Tuning a minibinder against a Bacillota helix-turn-helix protein

A surface that mixes hydrophobic and charged groups poses a double problem: a binder must cover the oily side chains without leaving polar groups stranded from both water and a partner. The site on this target, a DNA-binding helix-turn-helix protein from Bacillota, was such a surface. All structures and binding outcomes described here were computed, and none was measured.

Target sequence: MPSNQFQVALEMSKLIFKVRLRQLMDRDGILQRELADVVHVSPVLISKYVSGKTFPRYNKLLMIATYFQIPLDVLVGQDELSQLYLRAPTNNSNELKFIKSNLLTKFVEKYNIDPILAINHCKNEFY

Starting minibinder, 87 residues: MSKEELIALLKERLADLYKARDAYNAADAGQGDEAPDDPEEQNLNFIYVHAANLLLRVARRLQRKAPDDPESKGLVQLARDELNEPN

Modelled complex:
Amino acid sequence: MPSNQFQVALEMSKLIFKVRLRQLMDRDGILQRELADVVHVSPVLISKYVSGKTFPRYNKLLMIATYFQIPLDVLVGQDELSQLYLRAPTNNSNELKFIKSNLLTKFVEKYNIDPILAINHCKNEFY
Amino acid sequence: MSKEELIALLKERLADLYKARDAYNAADAGQGDEAPDDPEEQNLNFIYVHAANLLLRVARRLQRKAPDDPESKGLVQLARDELNEPN
């Protein structure tokens, strides 16, 4: 059986995924029905993704990430920025603050969504 | 990390990906489009997704560290090919 840490990580990824999916759909102006056509699933399943009721299979996650032109790790919150913000802080050096600031700037420049929204949802839920 | 350490790490992450994929495929009652209903299939799906993301991270690091090294380029391309292949 997976550990409690594993289950928390799974639930965090589901929460980040739904928030980032909504952000990406808003960014590109795509409707749920239109996304369903792109990834070859029913509109009902897209509704479940957007509401956070289910987590896509790997092949569907890859199709979604490819469509929105983002890496898979960004889509599910396993990117460096998200992981740095979600770890329990043990030492918050000036070097760490600089790294976080640099990653945040690059994230926004590259993907044109606010990465902190999903991270804050996770912090509110699990911290 | 040195180039050599990243190459070794990338090979380890590839092995982890293959193991996760094989475990998911062995347990997979699923057909391509639907999300897994069974909790064990959900866990195996997440393990596979996680292994894929770890490999992606190492491949990016190796590409940045040694962009012109032929062995590194080959391994990075292999990693990308495995990450883009569906089940």

In the starting model, the binder's second helix supplied most of the interface. Its Phe46 lay against target Phe6, Ala9, Leu10 and Ser13, while its Tyr48, Val49 and Ala52 gathered around target Tyr58. Each variant was made from, and compared with, the best design so far, called the parent.

D33T changed a binder loop aspartate that only grazed target Leu45, Arg57 and Lys60. Its predicted effect on binding was negative, and it was dropped. Thr33 hydrogen-bonded to target Arg57, while binder His50 lost its bond to target Gln78. Removing a negative charge near basic target residues may have cost more than the new bonding returned.

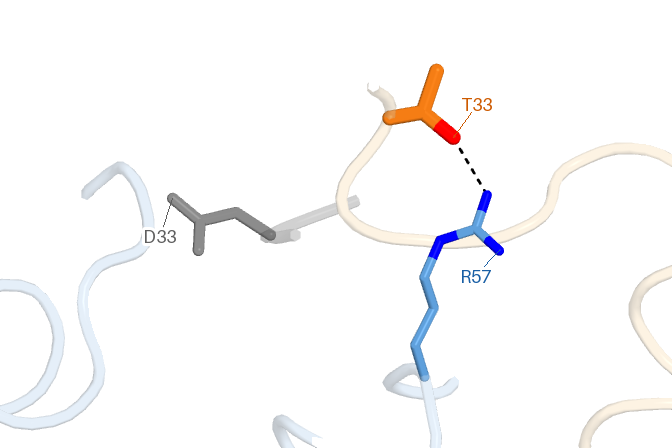
D33T near target Arg57, with the old binder laid onto the new pose, the old side chain gray, the new one orange and target residues blue. Here and below, any dashes link polar atoms that lie close in one sampled model; the text follows the consensus of the predictions, so the two can differ.

R57Q replaced the binder's own Arg57, in the second helix, which hydrogen-bonded to the backbone of target Gln78. With this mutation, predicted affinity rose, and the variant became the parent. Gln57 kept that bond and added one to target Asp73, suggesting that the shorter amide fitted this polar patch better.

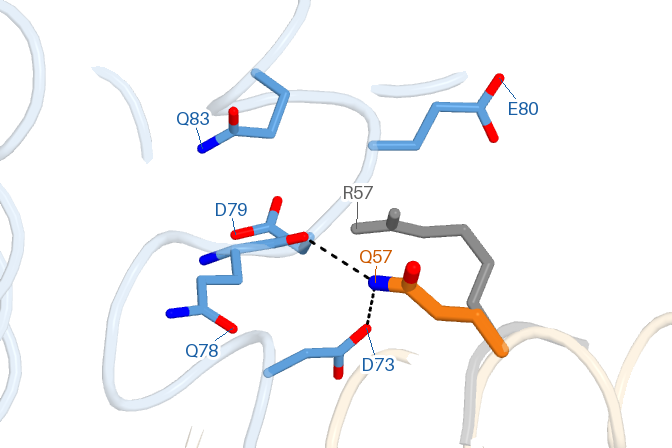
R57Q with target Asp73, Gln78, Asp79, Glu80 and Gln83.

G30E put a glutamate in place of a binder loop glycine that lightly brushed target Arg57. Binding was predicted to get neither stronger nor weaker, so the parent stayed. Glu30 found no lasting partner on the target, and its charge probably faced water.

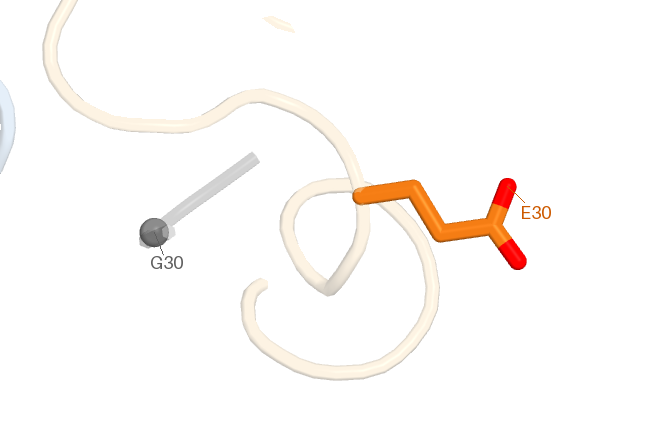
G30E, with the old binder laid onto the new pose.

I47A trimmed a second-helix isoleucine that rested on target Phe6. The computed verdict was a gain, and the mutation was carried forward. Ala47 still touched Phe6, but binder Tyr24 and His50 lost hydrogen bonds to target Arg57 and Gln78, respectively, and binder Val49 left target Leu61. These contact changes did not explain the improvement.

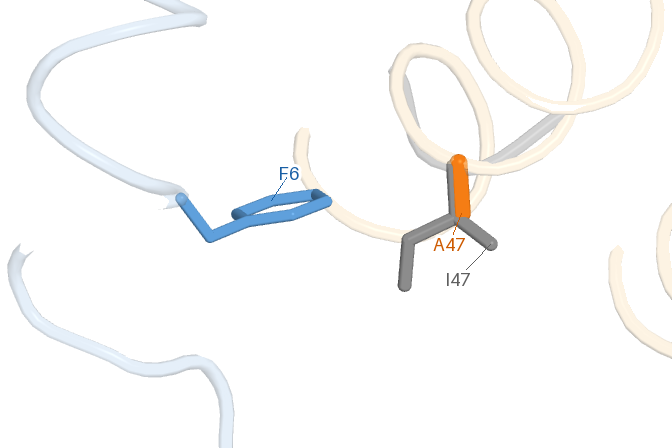
I47A beside target Phe6.

A35Y+P36W placed aromatic rings in the binder loop, where Ala35 had touched target Thr54 and Pro36 had touched target Arg57. In this mutant, modelled binding was preserved, and the parent was retained. Trp36 lay against Arg57, whereas Tyr35 made no stable contact. Target Arg57 traded bonds to the loop backbone for interactions with binder Tyr24 and Asp28, so gains and losses may have cancelled.

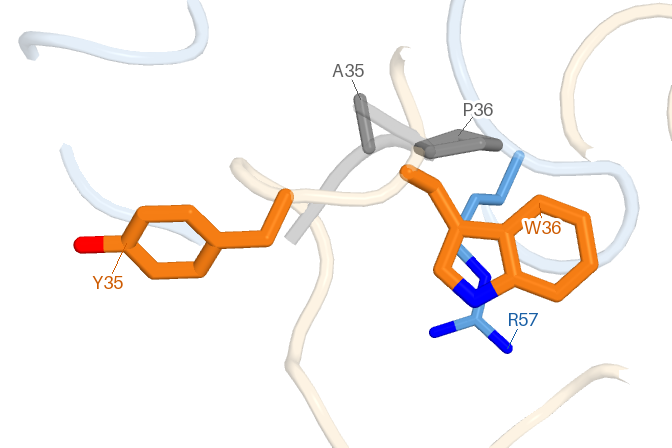
A35Y+P36W near target Arg57, with the old binder laid onto the new pose.

L56V shortened a second-helix leucine that leaned on target Asp73. The predicted effect on binding was neutral, and leucine stayed. Val56 no longer held the contact, which probably mattered little because a hydrocarbon offers a carboxylate no polar partner.

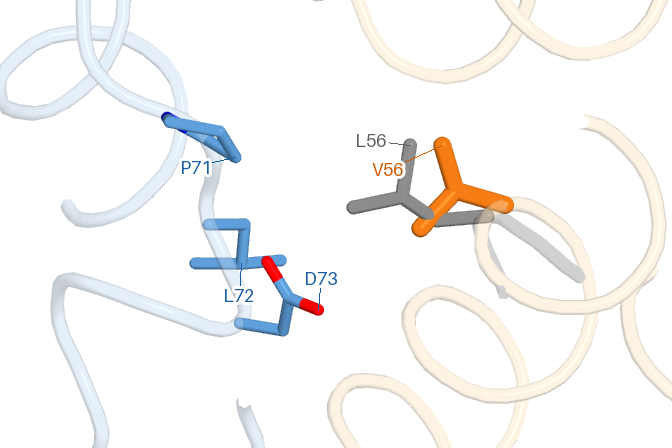
L56V with target Pro71, Leu72 and Asp73.

Y48V removed a second-helix ring that sat against target Tyr58. When valine went in, predicted affinity held, and the parent was unchanged. Val48 still reached Tyr58, suggesting that this contact did not require an aromatic side chain.

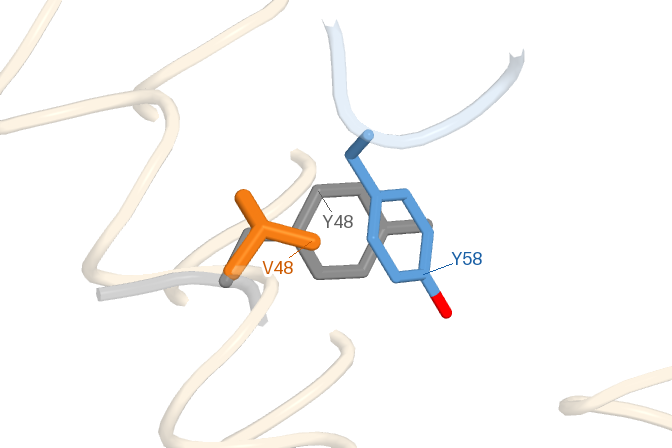
Y48V beside target Tyr58.

G30D put a shorter acid at binder Gly30, on the fringe of target Arg57. Binding was expected to be about as strong as before, and glycine was kept. Like glutamate, Asp30 made no steady target contact. A nearby opposite charge was apparently not enough to produce a salt bridge.

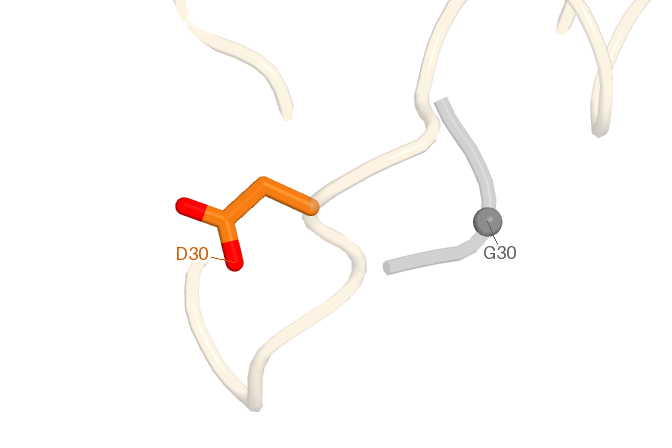
G30D, with the old binder laid onto the new pose.

D28V+L83I changed first-helix Asp28, by then without a stable target contact, and third-helix Leu83, which skimmed target Tyr58 and Leu62. The prediction came out as a gain, and both mutations entered the parent. Val28 settled against target Arg57, and the Ile83 backbone hydrogen-bonded to target Tyr58. Arginine has a hydrocarbon stem that could suit valine, but the binder loop also rearranged its bonds, and neither mutation could be credited alone.

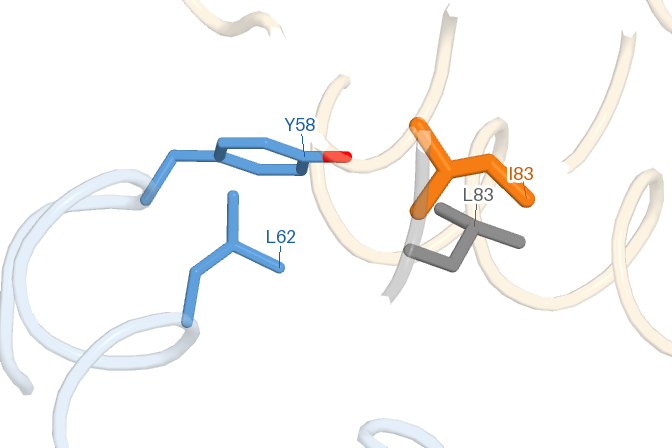
L83I with target Tyr58 and Leu62.

N53V+Q57D altered the second helix, where Asn53 nestled against target Leu72, Asp73 and Gln78, and both Asn53 and Gln57 hydrogen-bonded to Asp73 and Gln78. The mutant's predicted binding was diminished, and it was set aside. Val53 kept the packing without the hydrogen bonds, and Asp57 lost steady contact. Lost bonds and repulsion from target Asp73 were both plausible causes, which this pair could not separate.

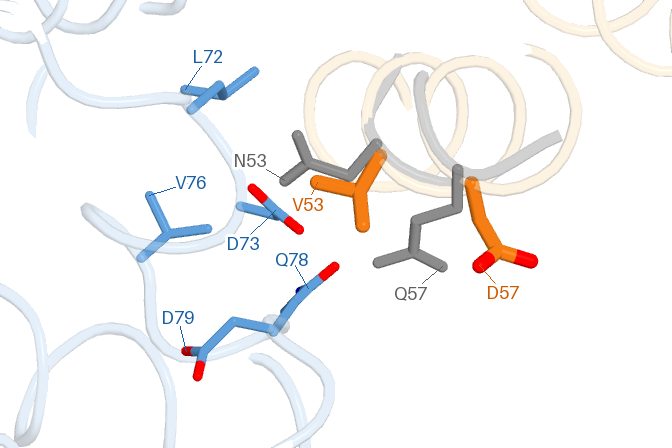
N53V+Q57D with target Leu72, Asp73, Val76, Gln78 and Asp79.

P86L replaced a proline in the binder's tail that touched target Tyr58, Asn59 and Leu62. The computed effect was neutral, so proline remained. Leu86 kept Asn59 and Leu62 but left Tyr58, a loss perhaps offset by a new bond from the binder's Asn87 backbone to target Asn59.

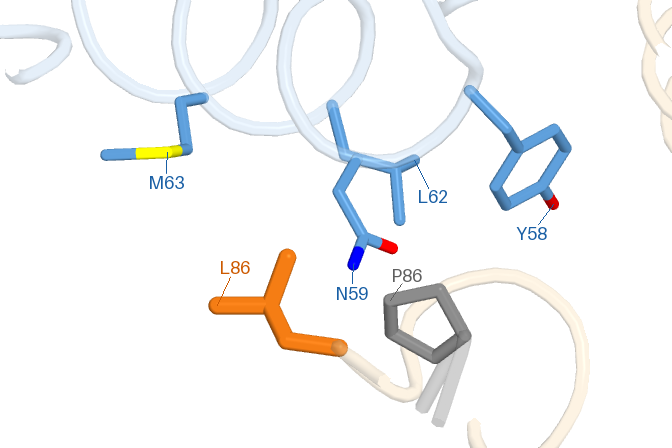
P86L with target Tyr58, Asn59, Leu62 and Met63.

N45Y+N84I exchanged two binder asparagines. Second-helix Asn45 hydrogen-bonded to the backbone of target Pro56 and Tyr58 and touched target Arg57, while third-helix Asn84 hardly reached target Leu62. With both mutations in place, predicted affinity fell sharply, and the variant was discarded. It could not be placed reliably on the target, so no new contacts could be read. A bulky ring displacing a backbone-bound amide seemed the likelier cause, though N45Y was never tested alone.

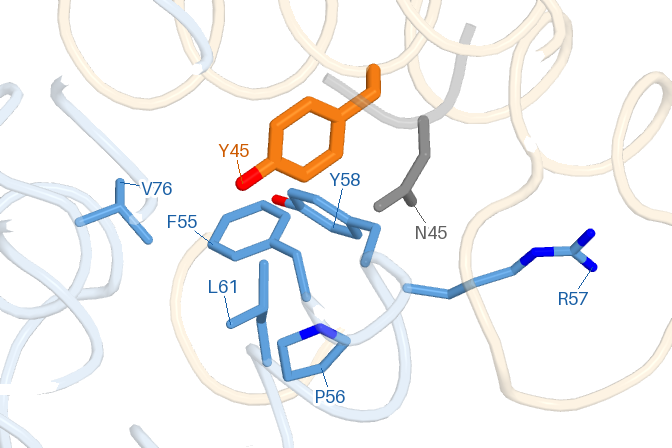
N45Y with target Phe55, Pro56, Arg57, Tyr58, Leu61 and Val76.

Q31D swapped out a binder loop glutamine that hydrogen-bonded to target Arg57. The expected result was no real change in binding, and the parent stood. Asp31 only grazed Arg57, and binder Glu34 lost its bonds to target Ser42, suggesting that these loop interactions contributed little to the predicted affinity.

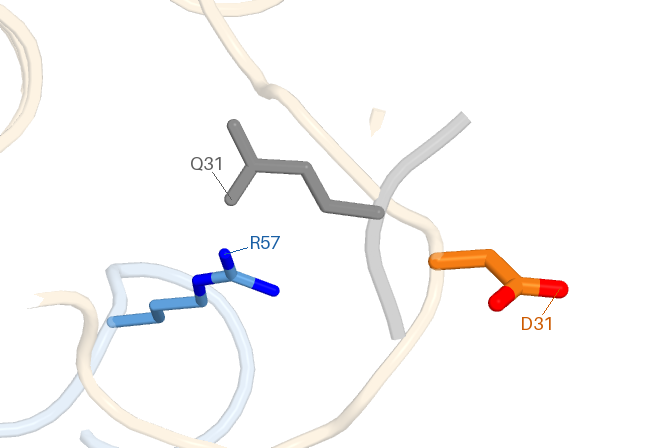
Q31D beside target Arg57.

I83M replaced the third-helix isoleucine whose backbone bonded to target Tyr58. The modelled verdict was a loss, and isoleucine was kept. Met83 touched target Leu72, but the backbone bond was gone. The longer, more flexible side chain may have shifted the main chain away from its partner.

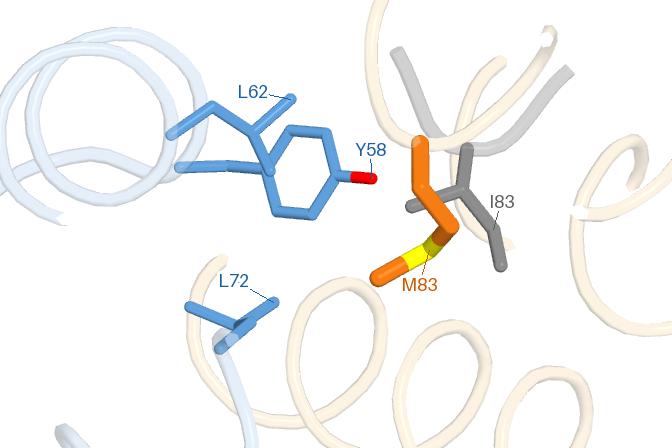
I83M with target Tyr58, Leu62 and Leu72.

D37L changed a binder loop aspartate in marginal contact with target Lys53 and Thr54. The mutant showed enhanced predicted binding and became the parent. Leu37 lay against target Arg57, which gained bonds to the backbone of binder Asp33 and Ala35 while losing packing with binder Tyr24 and a salt bridge to binder Glu41. Nonpolar cover combined with backbone bonding probably held this arginine better.

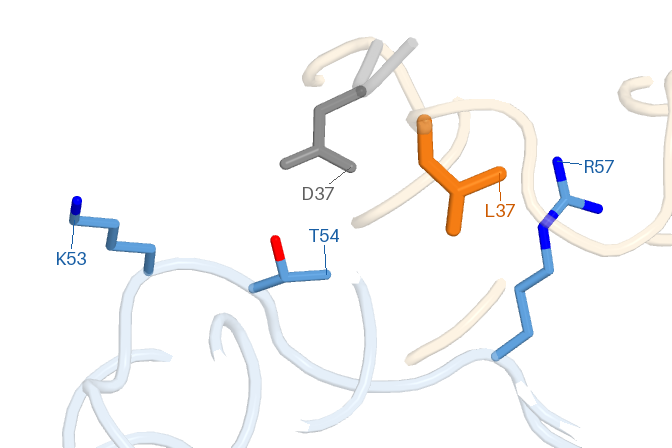
D37L with target Lys53, Thr54 and Arg57.

Y48W enlarged the second-helix ring resting on target Tyr58. Its predicted effect was neutral, and tyrosine stayed. Trp48 kept the contact, while binder Gln42 let go of target Phe55 and binder Gln31 lost its bond to target Arg57. Together with Y48V, this suggested a position tolerant of size.

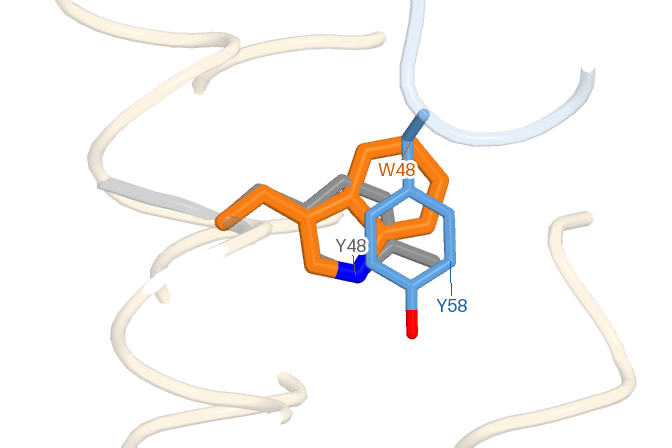
Y48W beside target Tyr58.

The best design overall carried D28V+D37L+I47A+R57Q+L83I. It was predicted to bind far better than the start, and its interface was modelled with confidence.

Final sequence: MSKEELIALLKERLADLYKARDAYNAAVAGQGDEAPLDPEEQNLNFAYVHAANLLLQVARRLQRKAPDDPESKGLVQLARDEINEPN

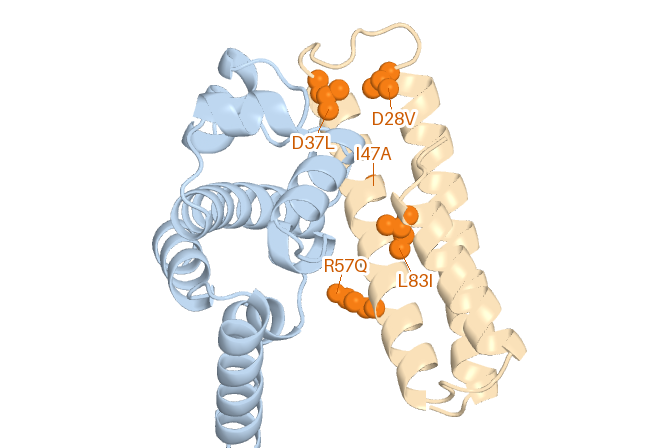
The final complex, with the target pale blue, the binder pale orange and side chains that differ from the start as orange spheres.

The predictions favored a second helix that combined hydrophobic packing with well-placed amides. Binder Phe46 and a small Ala47 covered target Phe6, and binder Val49 and Ala52 met target Tyr58, where tyrosine, valine or tryptophan served about equally at binder position 48. Binder positions 46, 49 and 52 were never varied, so their roles rested on contacts alone. Binder Asn45, Asn53 and Gln57 all bonded to the target backbone, and the paired mutations that removed them fared worse.

Around target Arg57, the models favored leucine at binder position 37 and retention of Asp33. Binder Val28 and Ile83 were favored as a pair, with methionine at 83 a choice to avoid. New acids at binder positions 30 or 31 and large rings at 35 and 36 brought no predicted benefit.